Antibody variants against a KTSC domain-containing protein

The target is a KTSC domain-containing protein from Chitinophaga: MPSSVIRAYYYDGLHAVLRIVFMSGAIYDYEAVPEAIYRAMKKARSKGTYFNEAIKDKFRFTRYQDK

The starting antibody Fv, numbered sequentially along each chain: VH: QVQLQESGPGLVKPSETLSLTCTVSGGSISNDYDVWGWIRQPPGKGLEWIGSISVGGIHNYNPSLKSRVTISVDTSKNQFSLKMNSMTAADTAVYYCARELSKLEVDSDFASIDGFDYWGQGTLVTVSS VL: QSALTQPPSVSGAPGQRVAISCTGSSANSGSLNDVHWYQQLPRTAPKLLIYGDDKRLSGVPDRFSGSQSGTSASLVITGLQPEDEADYFCQSVEFHTLELVFGTGTKVTVL

A model of the two together, with the target as the first chain:
């Protein structure tokens, strides 16, 4: 199974944070992500491809500890 | 076809520990990416998520219940379990086990959707002195 | 504990359209995450109808549809049938805690 598959994603509209949870259990909070980017990801045929092209290297992130 | 069945006592005394088991048939619990959950419903009221677990070690619990809840998996028996200590009358409810819908089964884009497609029939647990 | 808000009840005659709203609390992130919808017939387990805001599970009639507008989600039943009389729950994830949160539930009555 691909370990890089996006398991889930969540958005905080008040703070413009996009949280990506990977199948590996890794959690990344991407900062200053406009809501339009989140909405485009929701519409994308491939969320993983959209993430790699539009998000991964375009926004600062914090690694987040999953409990 | 996956089927889930809850088992455990229907009556628990106040302050004691509830122990429920969910037996999975028609499929395997052993894969790392499937997520298994416990949900409860007090009679005549709404649904409350208790917690979820995967064999891969991801655990998540309802913060209001976390201090008294343990969910575990026994892959050799194809089962997962709920223990909830310090039971009170407010914990009287129907308890359901459930499987989270895998996105890989309906769409290759996600692993999971945080929603439950297969549910057990539920078991009523009454907490009574 | 957080809950998503739904009207306690809605009703309609057979063939009519009903809509059920689902809204997050003001303490949430200001946007709902993906919303799922369940039907619960009397004395049975919930049944997933709609996942990811608007996607029907296989076997769910197309008279059930879902949508989301950021802070609110909606389940619409068109062509209401007597068998649609049930309780309906929305469900989403709270951003900060990753808690799975159910709505307060809506009883649909077919007149």
């Amino acid at each position: 199974m691909p370990s890089s598959v996006i398991r889930a994603y969540y958005y905080d509209g008040l703070h413009a944070v996009l949280r990506i949870v990977f199948m590996s259990g890794a959690i990344y909070d991407y900062e200053a992500v406009p809501e339009a980017i989140y909405r485009a990801m929701k519409k994308a045929r491939s969320k993983g491809t959209y993430f790699n092209e539009a998000i991964k290297d375009k926004f600062r992130f914090t690694r987040y500890q999953d409990k | 076809q996956v089927q889930l069945q809850e088992s455990g006592p229907g009556l628990v005394k106040p302050s004691e520990t509830l122990s429920l088991t969910c037996t999975v048939s028609g499929g395997s619990i052993s894969n790392d990416y499937d997520v298994w959950g416990w949900i409860r419903q007090p009679p005549g009221k709404g649904l409350e998520w208790i917690g979820s677990i995967s064999v891969g070690g991801i655990h998540n619990y309802n913060p209001s219940l976390k201090s008294r809840v343990t969910i575990s998996v026994d892959t050799s028996k194809n089962q997962f379990s709920l223990k909830m200590n310090s039971m009170t009358a407010a914990d009287t409810a129907v308890y359901y086990c459930a499987r989270e819908l895998s996105k890989l089964e309906v769409d290759s884009d996600f692993a999971s959707i945080d929603g439950f497609d297969y549910w057990g029939q539920g078991t009523l647990v009454t907490v009574s002195s | 504990q957080s809950a998503l808000t739904q009207p306690p009840s809605v009703s309609g005659a057979p063939g009519q359209r009903v809509a059920i709203s689902c809204t997050g609390s003001s303490a949430n992130s200001g946007s709902l995450n993906d919303v799922h919808w369940y039907q619960q017939l009397p004395r049975t387990a919930p049944k997933l109808l709609i996942y990811g805001d608007d996607k029907r599970l296989s076997g769910v009639p197309d008279r059930f549809s879902g949508s989301q507008s950021g802070t609110s989600a909606s389940l619409v039943i068109t062509g209401l049938q007597p068998e649609d009389e049930a309780d309906y729950f929305c469900q989403s994830v709270e951003f900060h805690t990753l808690e799975l949160v159910f709505g307060t539930g809506t009883k649909v009555t077919v007149l």

All structures and binding changes here come from a computational model judging predicted interfaces, not from measurement.

If heavy-chain I58->G and D109->N and light-chain G30->A go ahead, the parent sequence is predicted to be roughly matched as a binder, so it stays. Heavy-chain position 58 loses target R7, while N109 trades target K47 for V5 and I6. Light-chain A30 meets target G13, but light-chain S29 loses target D12, G13 and L14. Gains and losses may cancel.

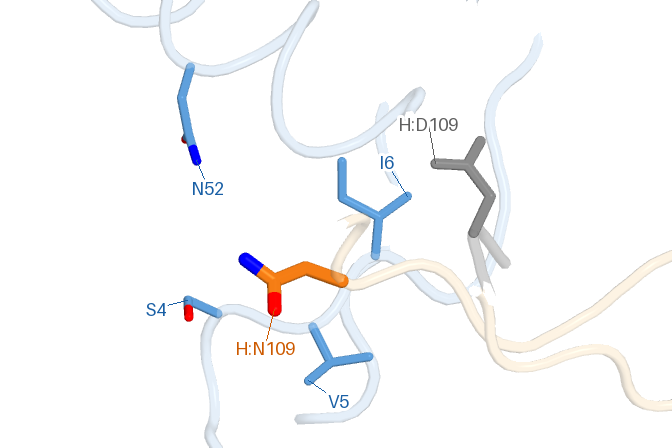
Heavy-chain D109->N, with the old side chain gray, the new one orange, and target S4, V5, I6 and N52 blue. Only one of the repeated predictions is pictured each time, with dashes for its possible hydrogen bonds; the text counts only contacts that most of the models share.

If the binder undergoes light-chain S29->K, G30->L and F95->L, its complex is expected to form far less readily. Light-chain F95 lies against target Y10, Y11, D12, V17 and R19, whereas leucine keeps only D12 and R19. Light-chain K29 loses contact as L30 reaches target D12. Losing the broad aromatic ring plausibly contributes.

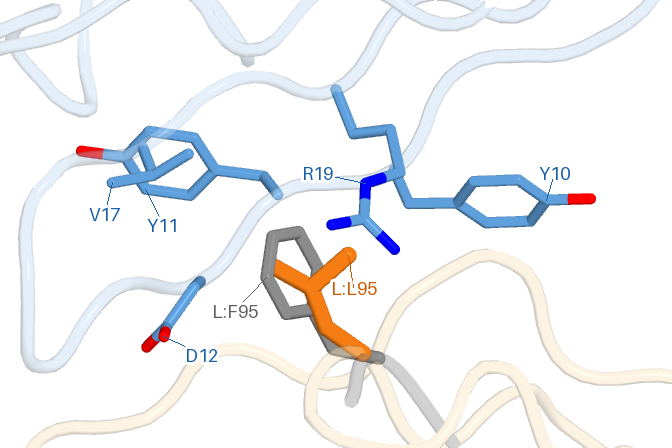
Light-chain F95->L beside target Y10, Y11, D12, V17 and R19.

Heavy-chain Y33->V and D114->L with light-chain N33->R are flagged for a large predicted affinity loss. In the parent sequence, heavy-chain Y33 touches target M1 and M23, while heavy-chain D114 and light-chain N33 hydrogen-bond to target Y10 and the Y11 backbone, respectively. The variant cannot be placed reliably, so its contacts are unknown.

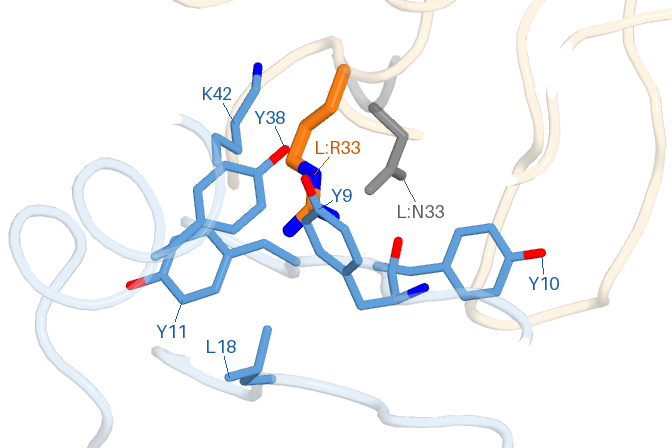
Light-chain N33->R, overlaid on the earlier pose, near target Y10, Y11 and Y38.

With heavy-chain F110->Y and S112->Q and light-chain S29->T, the parent sequence remains the better predicted binder. Heavy-chain Y110 preserves the packing against target I6, Y9 and K47, and Q112 makes no lasting contact. Light-chain T29 lacks serine's backbone hydrogen bonds, and heavy-chain D114 loses its bond to target Y10, so the cost may lie in polar contacts.

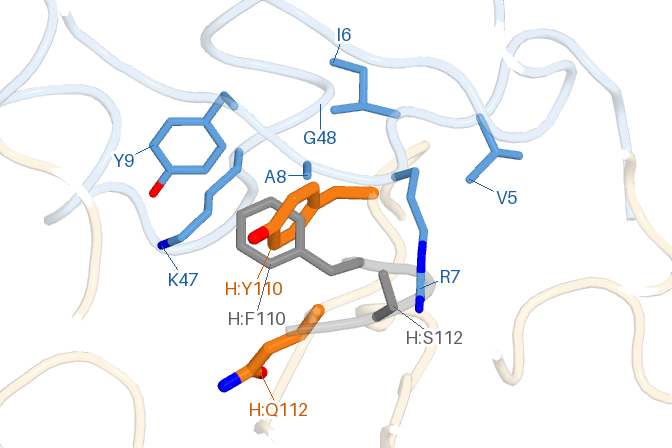
Heavy-chain F110->Y and S112->Q beside target I6, R7, Y9 and K47.

After heavy-chain D109->Y and F110->W and light-chain L98->M, the complex is predicted to form about as readily, and the parent sequence stays. Both new rings merely graze the target around I6, and light-chain S29 loses its contacts. Light-chain M98 reaches target R19 as well as Y10, perhaps compensating.

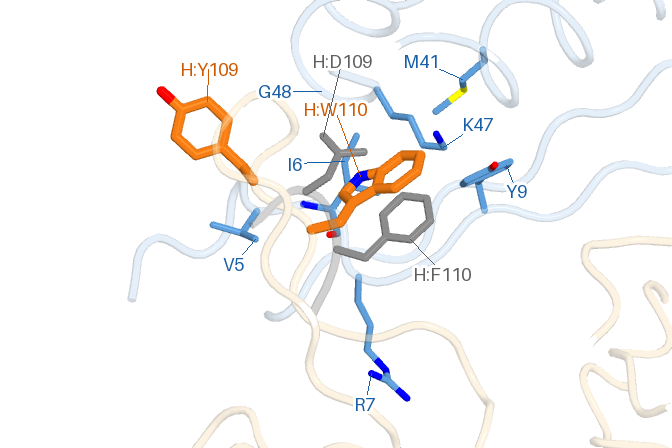
Heavy-chain F110->W and D109->Y beside target V5, I6, R7 and K47.

Light-chain S31->Y, L32->Y and V93->M bring a predicted affinity loss. Light-chain Y31 meets target D12, Y32 engages target Y11, E35 and Y38, and M93 keeps target Y10. The pose shifts, adding heavy-chain contacts and detaching light-chain S29. With so much gained, the contacts do not readily explain the result.

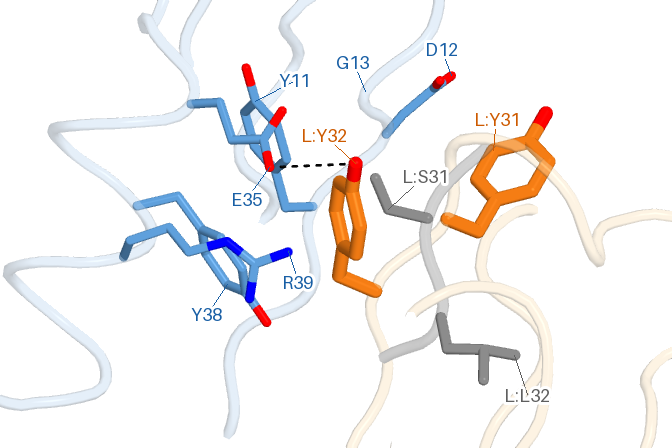
Light-chain L32->Y and S31->Y beside target Y11, D12, E35 and Y38.

If heavy-chain G56->S and V106->A and light-chain S31->T go ahead, the parent sequence is predicted to be outperformed, and all three are carried forward. Light-chain T31 rests against target Y11, which serine only brushes, possibly thanks to its extra methyl group. Heavy-chain S56 now skims target M23, while position 106 still has no stable contact. No single replacement can take the credit.

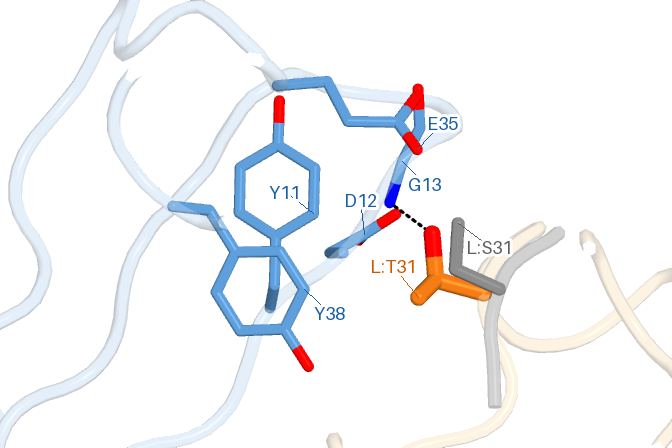
Light-chain S31->T beside target Y11, G13 and E35.

With heavy-chain E105->Q and A111->I and light-chain N33->Q, the complex is expected to form more readily, and this variant becomes the parent sequence. Heavy-chain I111 packs against target I6 and K47, where alanine only grazes I6 and R7. Heavy-chain Q105 brushes target R45 and K47, and light-chain Q33 retains the contacts with target Y10 and Y11. Added hydrophobic packing may outweigh a lost hydrogen bond between light-chain Q68 and target R39.

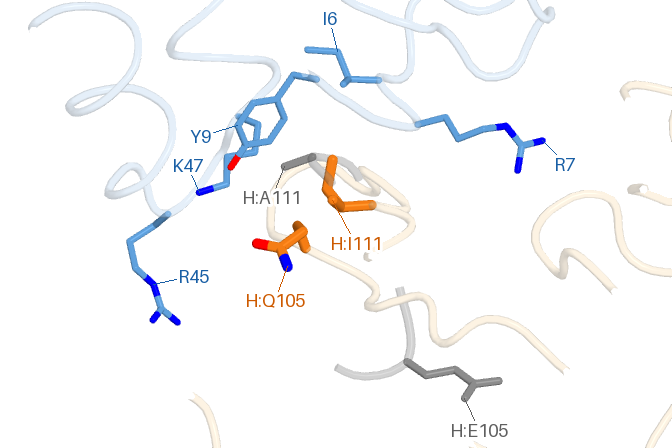
Heavy-chain A111->I and E105->Q beside target I6, R45 and K47.

Heavy-chain D32->I, L104->P and S112->N leave predicted affinity about unchanged and are not kept. Heavy-chain I32 skims target M23, P104 stays out of contact, and N112 preserves a backbone hydrogen bond with target R7, which needs no particular side chain. Heavy-chain I58 gains packing while D109 loses hydrogen bonds, possibly an even trade.

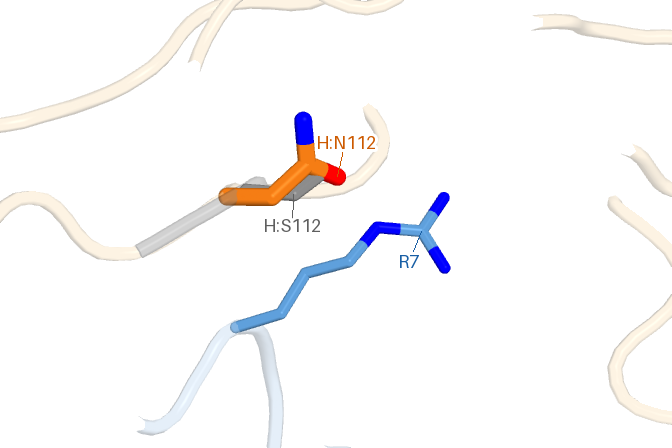
Heavy-chain S112->N beside target R7.

Against heavy-chain D32->Y and A106->L with light-chain V93->L, the parent sequence is predicted to be much the better binder. Heavy-chain A106 by now nestles against target R45 and S46, and leucine loses both, suggesting limited room. Heavy-chain Y32 meets target M23 and light-chain L93 keeps target Y10. Despite gains elsewhere, light-chain D53 loses its salt bridge to target K42, and hydrogen bonds to target G13 and L14 disappear.

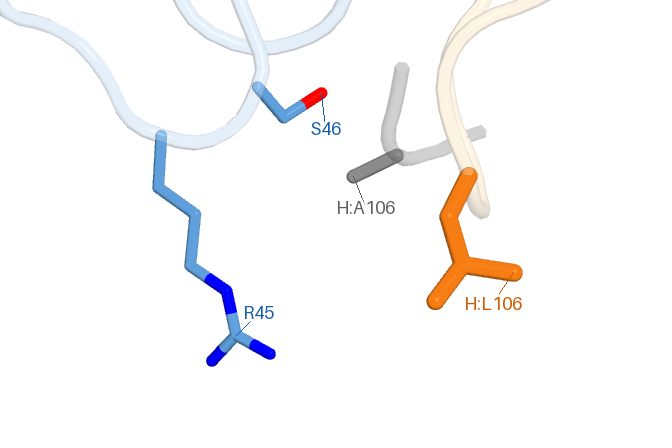
Heavy-chain A106->L beside target R45 and S46.

If the binder undergoes heavy-chain S108->N and light-chain D34->N and F95->L, its complex is predicted to form far less readily. Neutral light-chain N34 swaps the salt bridge with target K42 for a hydrogen bond to the target Y9 backbone. Light-chain L95 gives up packing against target Y11, V17 and R19. Either could matter, whereas heavy-chain position 108 loses only a glancing contact.

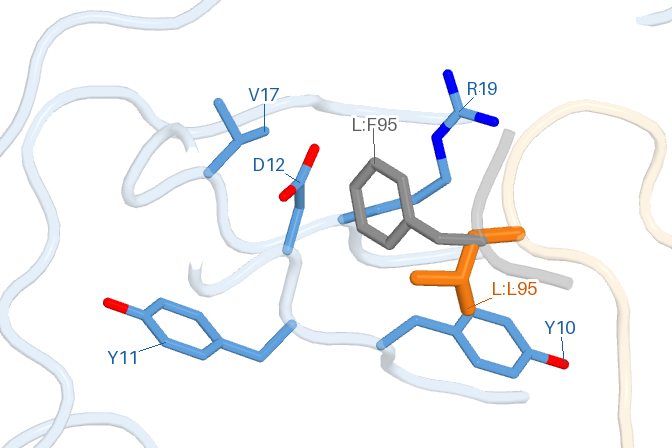
Light-chain F95->L beside target Y10, Y11, D12, V17 and R19.

Heavy-chain I58->V, S108->K and F110->I register as roughly neutral for computed affinity, so the parent sequence stays. Heavy-chain V58 still touches target G25, and K108 finds no partner. Heavy-chain F110 now only skirts the target, which may explain why isoleucine can stand in.

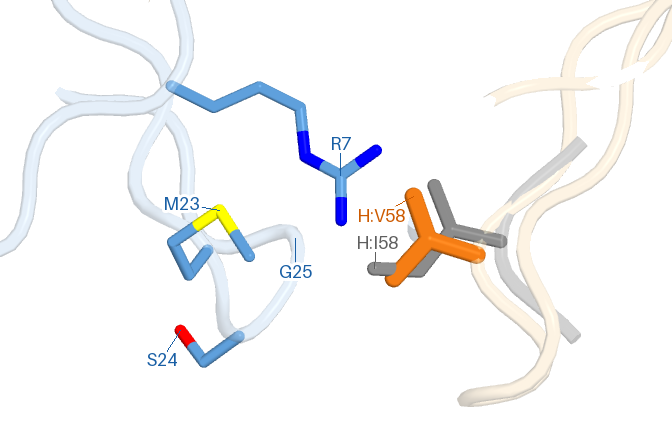
Heavy-chain I58->V beside target R7, M23, S24 and G25.

If heavy-chain S54->D, F110->Y and S112->N go ahead, the parent sequence is expected to be surpassed as a binder, and all three are kept. Heavy-chain D54 turns a faint contact with target R7 into a salt bridge, and N112 adds packing against the same arginine. Heavy-chain Y110 only grazes target I6, and Q105 takes over from D109 in bonding to the target K47 backbone. Charge pairing is a plausible reason, though no variant isolates it.

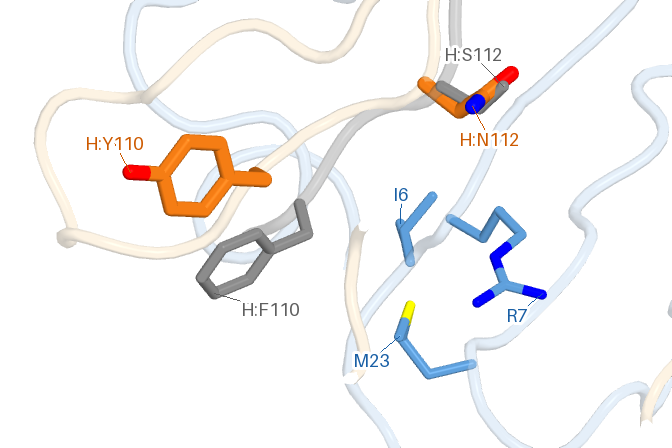
Heavy-chain S112->N and F110->Y beside target I6, R7 and M23.

Heavy-chain V35->N with light-chain S29->I and L98->P is flagged for a steep fall in predicted affinity. Heavy-chain N35 gains a hydrogen bond to target R7, but light-chain I29 leaves target D12 and P98 leaves target Y10 and R19. Proline lacks leucine's reach and restricts the backbone, which may distort this loop.

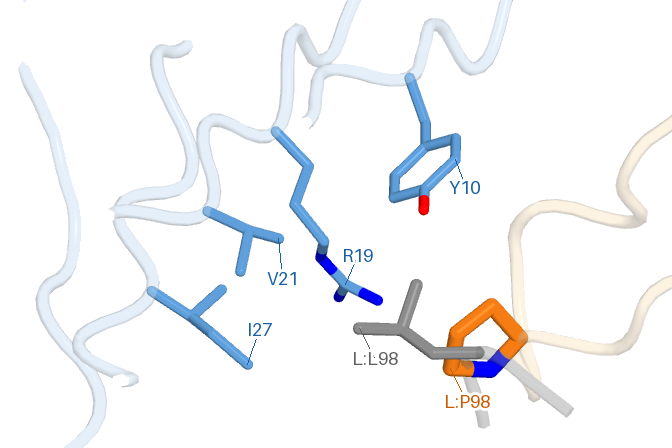
Light-chain L98->P beside target Y10, R19, V21 and I27.

With light-chain S29->H, T31->Y and F95->K, the complex is expected to form far less readily. No dependable pose emerges. The original residues contact target D12, G13 and the patch around Y10, respectively. Lysine probably suits that patch poorly, replacing a flat ring with a positive charge near target R19.

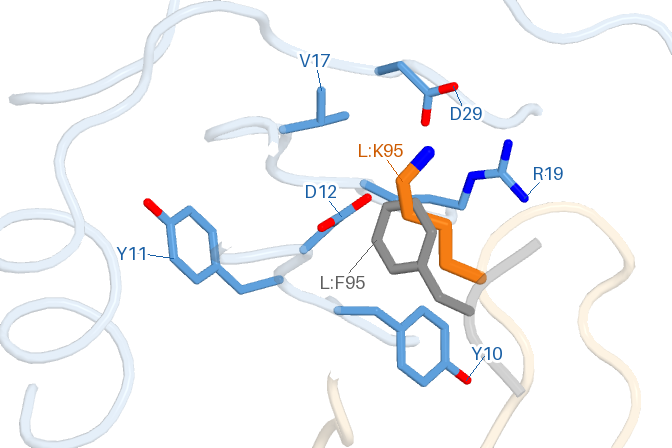
Light-chain F95->K beside target Y10, D12, V17 and R19.

Heavy-chain H59->K with light-chain D34->N and F95->D brings a large predicted affinity loss, again without a trustworthy pose. Heavy-chain H59 only brushes target K67, so likelier causes are removing the charge that pairs with target K42 and putting a short acid where a ring covers target Y10 and V17.

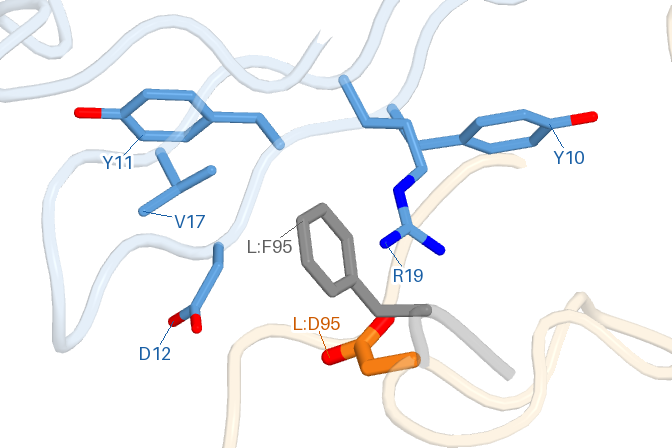
Light-chain F95->D, overlaid on the earlier pose, near target Y10, D12, V17 and R19.

The best design carries heavy-chain S54->D, G56->S, E105->Q, V106->A, F110->Y, A111->I and S112->N, plus light-chain S31->T and N33->Q. Its interface is modelled with confidence, and it is predicted to bind far better than the start.

Its sequence: VH: QVQLQESGPGLVKPSETLSLTCTVSGGSISNDYDVWGWIRQPPGKGLEWIGSIDVSGIHNYNPSLKSRVTISVDTSKNQFSLKMNSMTAADTAVYYCARELSKLQADSDYINIDGFDYWGQGTLVTVSS VL: QSALTQPPSVSGAPGQRVAISCTGSSANSGTLQDVHWYQQLPRTAPKLLIYGDDKRLSGVPDRFSGSQSGTSASLVITGLQPEDEADYFCQSVEFHTLELVFGTGTKVTVL

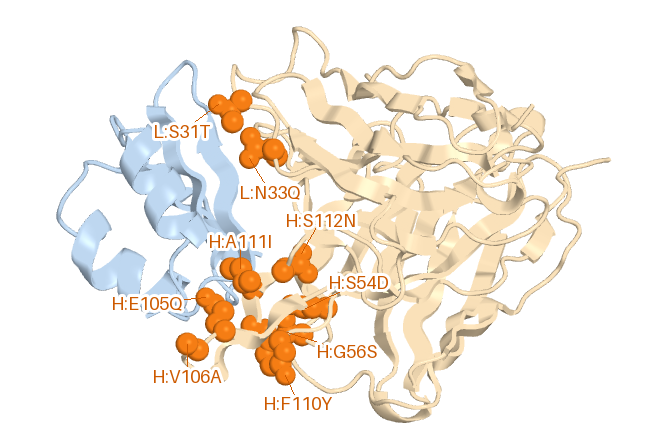
The final complex, with the target pale blue, the binder pale orange and side chains that differ from the start as orange spheres.

The predictions favor a binder that covers target Y10 and its neighbors with an aromatic ring at light-chain F95, supported by the aliphatic light-chain V93 and L98. Around this patch they favor hydrogen bonds from heavy-chain D114 and light-chain T31 and Q33. Acids suit two of the target's positive charges, with light-chain D34 facing target K42 and heavy-chain D54 facing target R7. The favored heavy-chain loop sets hydrophobic I111 against target I6, Y9 and K47, small A106 against target R45, and the backbone of N112 against target R7.

Heavy-chain positions 58 and 110 appear tolerant. The predictions argue against replacing light-chain F95 or S29, enlarging light-chain V93, neutralizing light-chain D34 or putting proline at light-chain 98, although each of these comes only in combination with other replacements.